An antibody Fv against a putative Pseudomonas acyl carrier protein

The starting design was an antibody Fv that sat across a largely helical face of a putative acyl carrier protein from Pseudomonas. Nothing was measured in the lab: structures and outcomes alike are computed predictions.

Target: MNASVAQTCIESKVIALLSGYFPTSQGKIGRCSRLVEDLNVDSVDVVEIIIMLDEAFNVDLPPYQVEAWNSVSDIIHSVAAARGA

Starting design: VH: EVQLQQSGTVLARPGASVKMSCEASGYTFTRRYIHWVKQRPGQGLEWIGAIQPVNGSTSYIQKFKGKAKLTAVTSTTSVYMELSSLTNEDSAVYYCTLELRSGYRDYWGQGTLVTVSA VL: EIVLTQSPVTLSVTPGDSVSLSCRASRDILFYLHWFQQTSHESPRLLIKYFAILASGIPSRFSGSGSGTDFTLSINSVETEDFGMYFCQQFYSEERTFGGGTKLEIK

Numbering is sequential along each chain, not by an antibody scheme. Binder residues are marked heavy or light, and unmarked residues belong to the target.

The light chain made most of the contacts. Light Phe31 in CDR-L1 and light Tyr50, Phe51 and Ile53 in CDR-L2 covered a hydrophobic helical patch around Val47 and Ile50. Light Leu30, Tyr32 and Tyr92 reached a second helix at Pro63 and Glu67. Heavy Arg32 formed a salt bridge with Asp54, and heavy Tyr104 lay against Ile51. Each trial was built on, and compared with, the best design so far, the incumbent.

Trial 1 combined light Tyr50→Ser and Phe51→Ile in CDR-L2. The tyrosine had rested on Val47 and Ile50, the phenylalanine on Ser43, Val44 and Val47. The pair was predicted to weaken affinity greatly. No reliable pose emerged, so there were no new contacts to inspect, but losing two rings probably left the hydrophobic patch poorly covered.

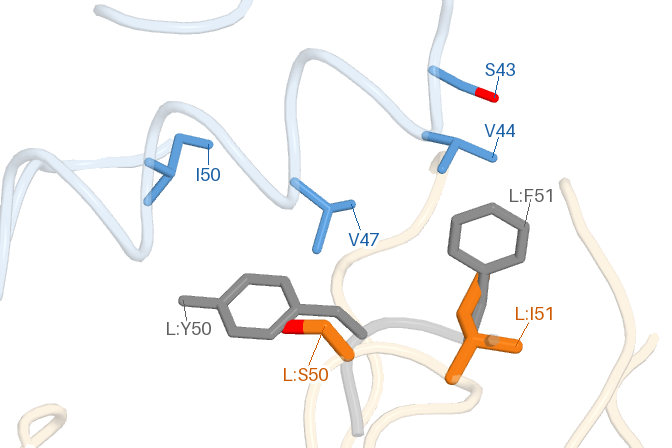
Light Tyr50→Ser and Phe51→Ile near Ser43, Val44, Val47 and Ile50, with old side chains gray, new ones orange and target residues blue. Here and below, any dashes link polar atoms that lie close in one sampled model; some don't hold up in repeat predictions, and the text doesn't count them.

Trial 2 made light Tyr32→Arg, replacing a CDR-L1 ring that lay against Pro63. Predicted affinity turned out far lower, and the complex could not be modelled with confidence. Aromatic rings stack well on proline, and a flexible, charged chain was presumably a poor substitute.

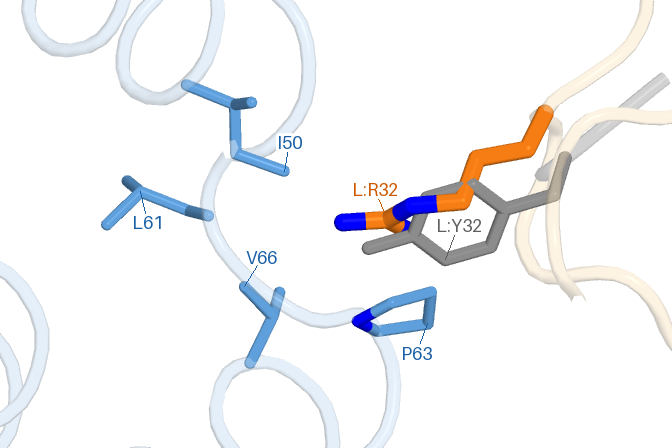
Light Tyr32→Arg near Ile50, Leu61, Pro63 and Val66.

Trial 3 paired light Leu30→Val with Phe31→Tyr. The leucine had touched Glu67, and the phenylalanine Val46, Val47 and Ile50. The computed verdict was a severely impaired binder, again without a dependable pose. The shorter valine may have lost its reach, or the added hydroxyl may have sat badly among nonpolar side chains.

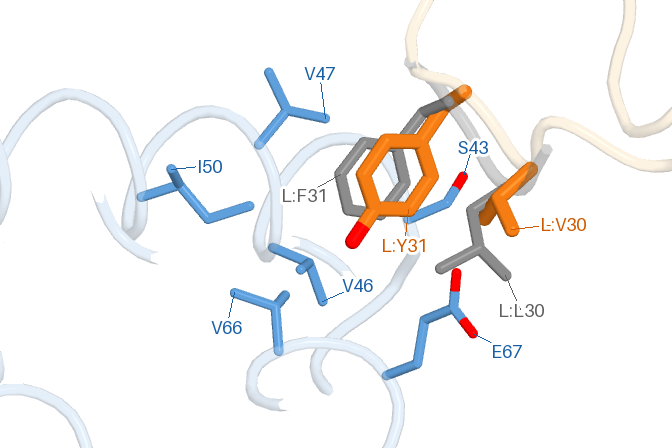
Light Leu30→Val and Phe31→Tyr near Val46, Val47, Ile50 and Glu67.

Trial 4 introduced heavy Arg31→Tyr and light Tyr50→Phe. The arginine, in CDR-H1, had no lasting contact, while light Tyr50 lay on Val47 and Ile50. In the model, the pair appeared to leave the Fv better at binding, and it became the incumbent. The pose shifted, with heavy Tyr31 settling against Val59 and Arg83 and making a backbone-to-backbone hydrogen bond with Asn58. Heavy Thr30 and Arg32 also reached Asn58, and light Phe50 added Ile51, though light Tyr92 left Pro63. A new foothold on the target's loop and a less polar ring on the helix could both have helped.

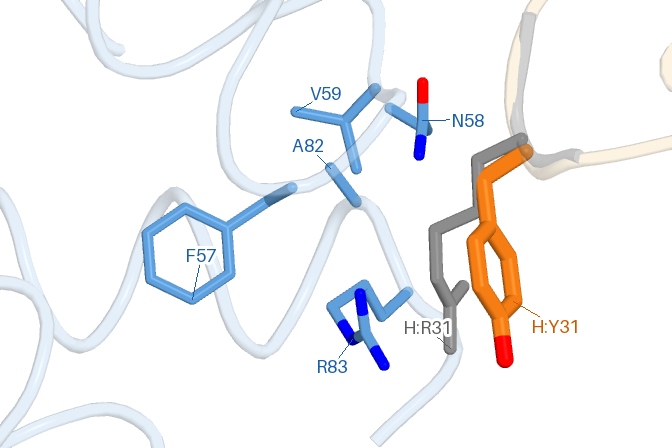
Heavy Arg31→Tyr near Asn58, Val59 and Arg83, with the old binder laid onto the new pose.

Trial 5 made heavy Arg101→Gln in CDR-H3, where the arginine only grazed Ile51. With this swap, predicted binding was comparable, and the incumbent stayed. The glutamine rested against Asp54. Despite the acidic surroundings, a positive charge here seemed to matter little.

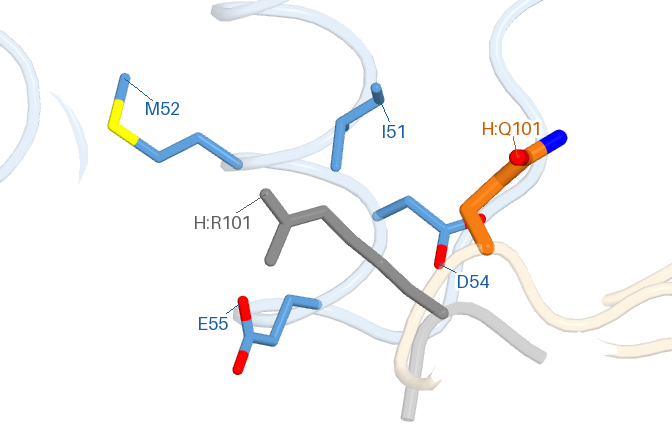
Heavy Arg101→Gln near Ile51, Asp54 and Glu55.

Trial 6 made heavy Tyr31→Gln, replacing the residue that bonded to Asn58 and lay on Val59 and Arg83. The prediction classed the variant as affinity-lowering. Glutamine merely brushed Asn58, the pose moved, and heavy Thr30 and Arg32 let go of Asn58. New contacts, including a salt bridge from heavy Arg32 to Asp54, did not compensate. This single swap suggested that the ring helped seat the whole CDR-H1 loop.

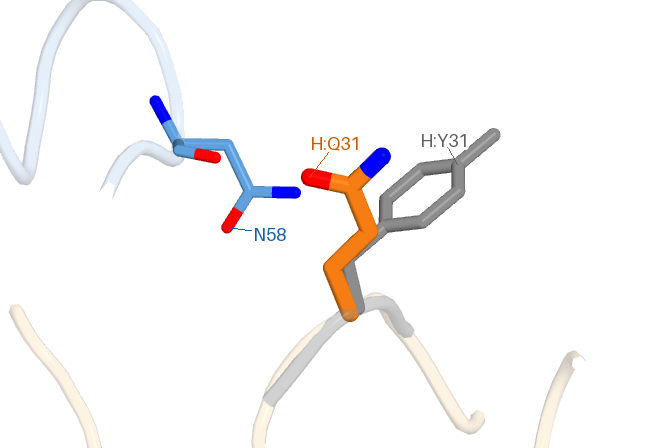
Heavy Tyr31→Gln near Asn58, with the old binder laid onto the new pose.

Trial 7 combined heavy Ser102→Tyr with light Tyr92→Lys. The CDR-H3 serine had scarcely met Glu55, while the CDR-L3 tyrosine lay against Glu67 and hydrogen-bonded to it. The pair was predicted to weaken affinity. Heavy Tyr102 pressed on Glu55, and light Lys92 touched Glu67 with neither a hydrogen bond nor a salt bridge. Heavy Tyr31 also lost its backbone bond to Asn58. The two missing bonds may have outweighed the extra packing.

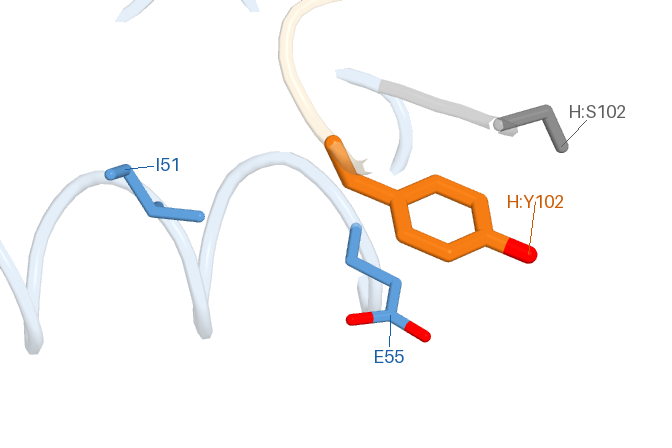
Heavy Ser102→Tyr near Ile51 and Glu55, with the old binder laid onto the new pose.

Trial 8 made light Tyr32→Leu, at a ring that now spanned Ile50 and Pro63. Computed affinity came out far lower. Leucine kept Pro63 but lost Ile50, while light Phe91 gained Pro63 and heavy Arg101 gained Asp54. Hydrophobicity alone was apparently not enough here, and the tyrosine's reach and flat face probably mattered.

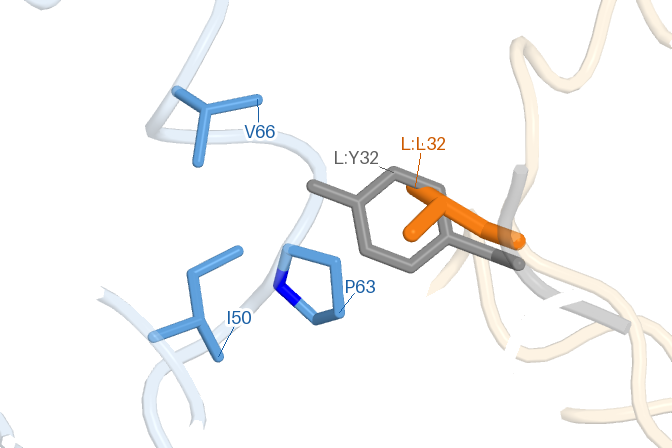
Light Tyr32→Leu near Ile50, Pro63 and Val66.

Trial 9 made heavy Tyr31→Met, again at the contact with Asn58, Val59 and Arg83. The predicted verdict was an impaired binder. Methionine only skimmed Asn58 and Asp60, and heavy Arg32 lost its packing on Val59 and Asp60, though it gained a salt bridge to Asp54. As with glutamine, a flexible chain seemed unable to stand in for the ring.

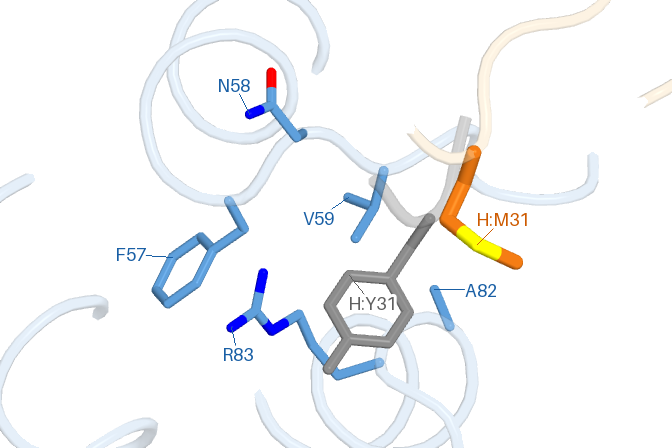
Heavy Tyr31→Met near Asn58, Val59 and Arg83.

Trial 10 paired heavy Tyr31→Phe with light Tyr32→Lys. The first tyrosine had held Asn58, Val59 and Arg83, the second Ile50 and Pro63. In the model, the Fv appeared far worse at binding and found no trustworthy pose. The lysine was the likelier cause, given how arginine and leucine had fared there, so whether heavy position 31 needed its hydroxyl remained open.

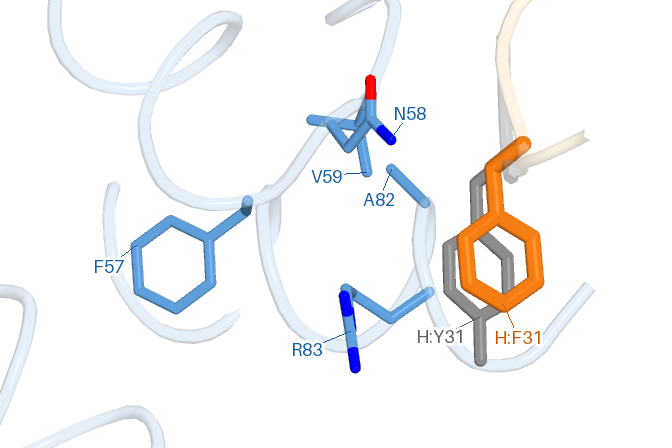
Heavy Tyr31→Phe near Asn58, Val59 and Arg83.

Trial 11 made light Phe31→Tyr and Phe50→Tyr, adding hydroxyls to rings that lay, respectively, on Val46 and Val47 and on Val47, Ile50 and Ile51. With both swaps, predicted binding was poorer. Light Tyr31 hydrogen-bonded to Ser43 and packed against it but lost Val46, and light Tyr50 lost Ile50. The patch seemed to reward nonpolar coverage more than an extra hydrogen bond.

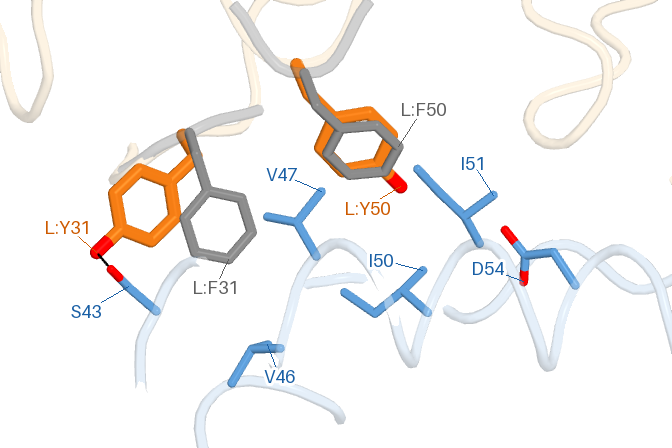
Light Phe31→Tyr and Phe50→Tyr near Ser43, Val46, Val47, Ile50 and Ile51.

Trial 12 combined light Tyr32→Pro and Phe50→Leu. Both rings had touched Ile50, with the first also on Pro63 and the second on Val47 and Ile51. The variant was classed as strongly affinity-lowering in the prediction. Light Pro32 kept only Pro63 and light Leu50 only Ile51, while light Leu30 left Glu67. A new salt bridge from light Arg27 to Glu67 and more packing on Pro63 evidently could not make up for the thinner cover on the hydrophobic helix.

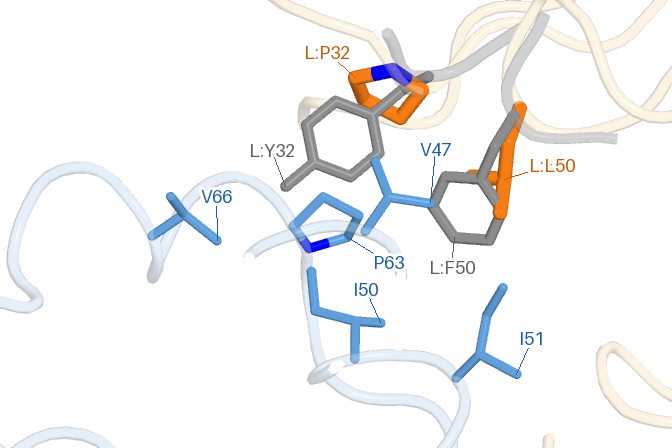
Light Tyr32→Pro and Phe50→Leu near Val47, Ile50, Ile51 and Pro63.

Trial 13 paired heavy Arg101→Lys, at a glancing contact with Ile51, with light Tyr32→Lys, at the ring over Ile50 and Pro63. The pair was predicted to weaken affinity sharply, and no credible pose was found. Since heavy position 101 had tolerated glutamine, suspicion again fell on the loss of light Tyr32.

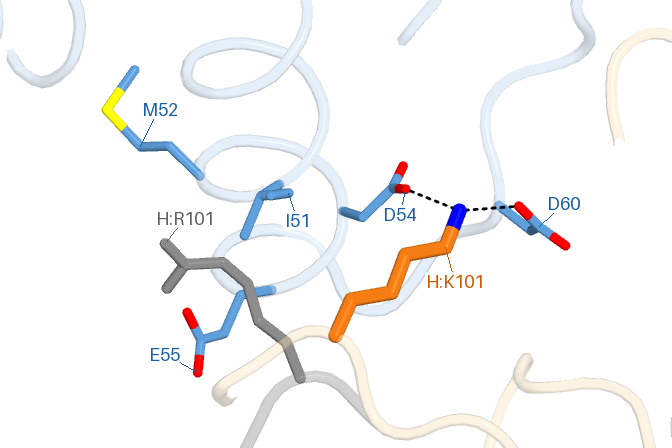
Heavy Arg101→Lys near Ile51, Asp54, Glu55 and Asp60.

Trial 14 made heavy Ser102→Ile and light Phe91→Arg, at residues that had only brushed Glu55 and Pro63, respectively. Predicted affinity turned out far lower. Heavy Ile102 lay against Glu55, and light Arg91 stayed marginal at Pro63. Heavy Tyr31 lost its bond to Asn58, and both it and heavy Arg32 left Val59, although the arginine gained bonds to Asp54 and Asn58. These contacts did not readily explain so large a drop.

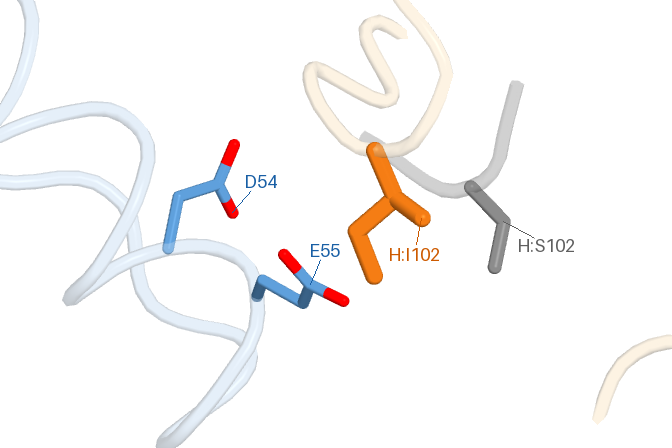
Heavy Ser102→Ile near Asp54 and Glu55.

Trial 15 made heavy Arg32→Val. The arginine had hydrogen-bonded to the Asp54 backbone, formed a salt bridge with Asp60, and lain along both residues as well as Asn58 and Val59. The computed verdict was an impaired binder. Valine made no lasting contact, the pose shifted, and heavy Thr30 and Tyr31 lost their hold on Asn58 and Val59. This acidic stretch probably needed the arginine's length and charge.

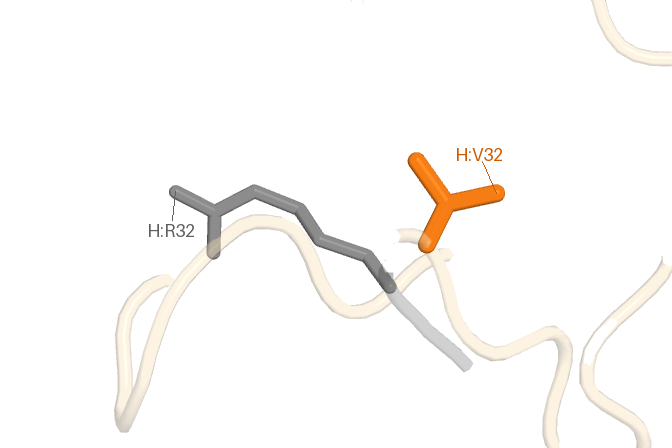
Heavy Arg32→Val, with the old binder laid onto the new pose and no target residue close enough to draw.

Trial 16 made heavy Thr28→Asp at a CDR-H1 position with no persistent target contact. In the model, the swap appeared to leave the Fv better at binding, and it became the incumbent. Heavy Asp28 hydrogen-bonded to Asn58 through its own backbone, heavy Tyr27 packed on and bonded to Asn58, and heavy Arg32 gained a salt bridge to Asp54. In exchange, heavy Thr30's packing and Tyr31's backbone bond at Asn58 were lost, as was heavy Arg32's packing on Asp60. The gain probably came from reseating the loop, since the new carboxylate showed no direct partner.

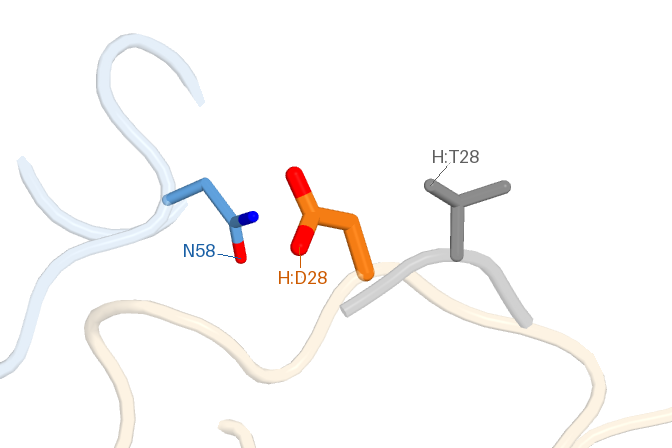
Heavy Thr28→Asp near Asn58.

Trial 17 combined heavy Tyr27→Trp with light Tyr92→Leu. The heavy tyrosine had lain against Asn58 and hydrogen-bonded to it, while the light one by now only grazed Pro63. With both swaps, predicted binding was better, and the variant became the incumbent. Heavy Trp27 kept both interactions with Asn58, and light Leu92 just brushed Pro63 and Glu67. The broader ring may have fitted Asn58 more snugly, but the contacts changed too little to credit either swap.

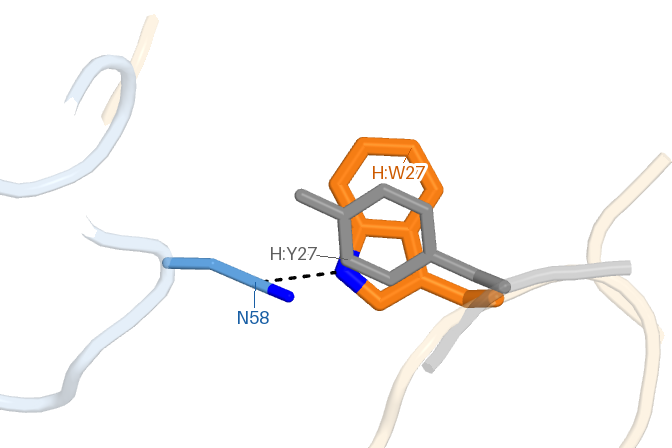
Heavy Tyr27→Trp near Asn58.

That design was the best overall, with a confidently modelled interface and far better predicted binding than the start. It carried heavy Tyr27→Trp, Thr28→Asp and Arg31→Tyr, and light Tyr50→Phe and Tyr92→Leu.

Final design: VH: EVQLQQSGTVLARPGASVKMSCEASGWDFTYRYIHWVKQRPGQGLEWIGAIQPVNGSTSYIQKFKGKAKLTAVTSTTSVYMELSSLTNEDSAVYYCTLELRSGYRDYWGQGTLVTVSA VL: EIVLTQSPVTLSVTPGDSVSLSCRASRDILFYLHWFQQTSHESPRLLIKFFAILASGIPSRFSGSGSGTDFTLSINSVETEDFGMYFCQQFLSEERTFGGGTKLEIK

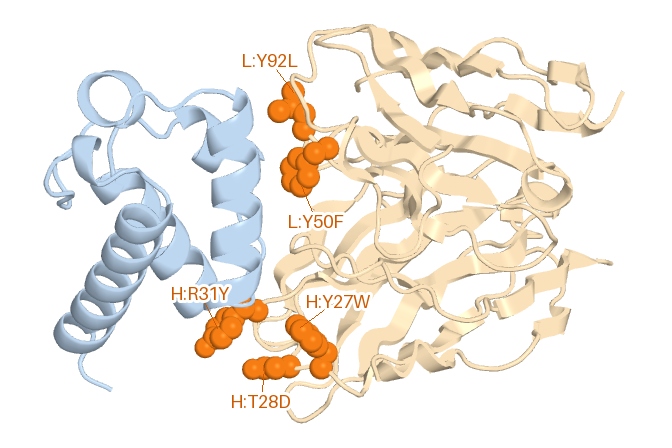
The whole final complex, with the target pale blue, the binder pale orange and side chains that differ from the start as orange spheres.

For this target, the predictions favor aromatic cover on the helices and a largely polar grip on the loop between them. The patch at Val46, Val47, Ile50 and Ile51 was best served by phenylalanines at light 31 and 50. Light 32 called for tyrosine, which finished against Pro63 and hydrogen-bonded to Glu67, with light Leu30 alongside. Every variant that replaced it was predicted to be far worse.

On the heavy side, the predictions favor a hydrogen-bonding ring at position 27 and aspartate at 28 around Asn58, tyrosine at 31 against Val59 and Arg83, and arginine at 32 reaching both Asp54 and Asp60. In the final model, heavy Tyr33 also bonded to Asp60, and heavy Arg101 and Ser102 to Asp54. Heavy 101 and light 92 showed some latitude. The predictions argue against shrinking the central rings or adding hydroxyls over the hydrophobic patch and, less surely because those swaps came in pairs, against bulk at heavy 102. They also discourage adding positive charge just because the target is acidic, as no variant that introduced lysine or arginine into the light chain came out ahead.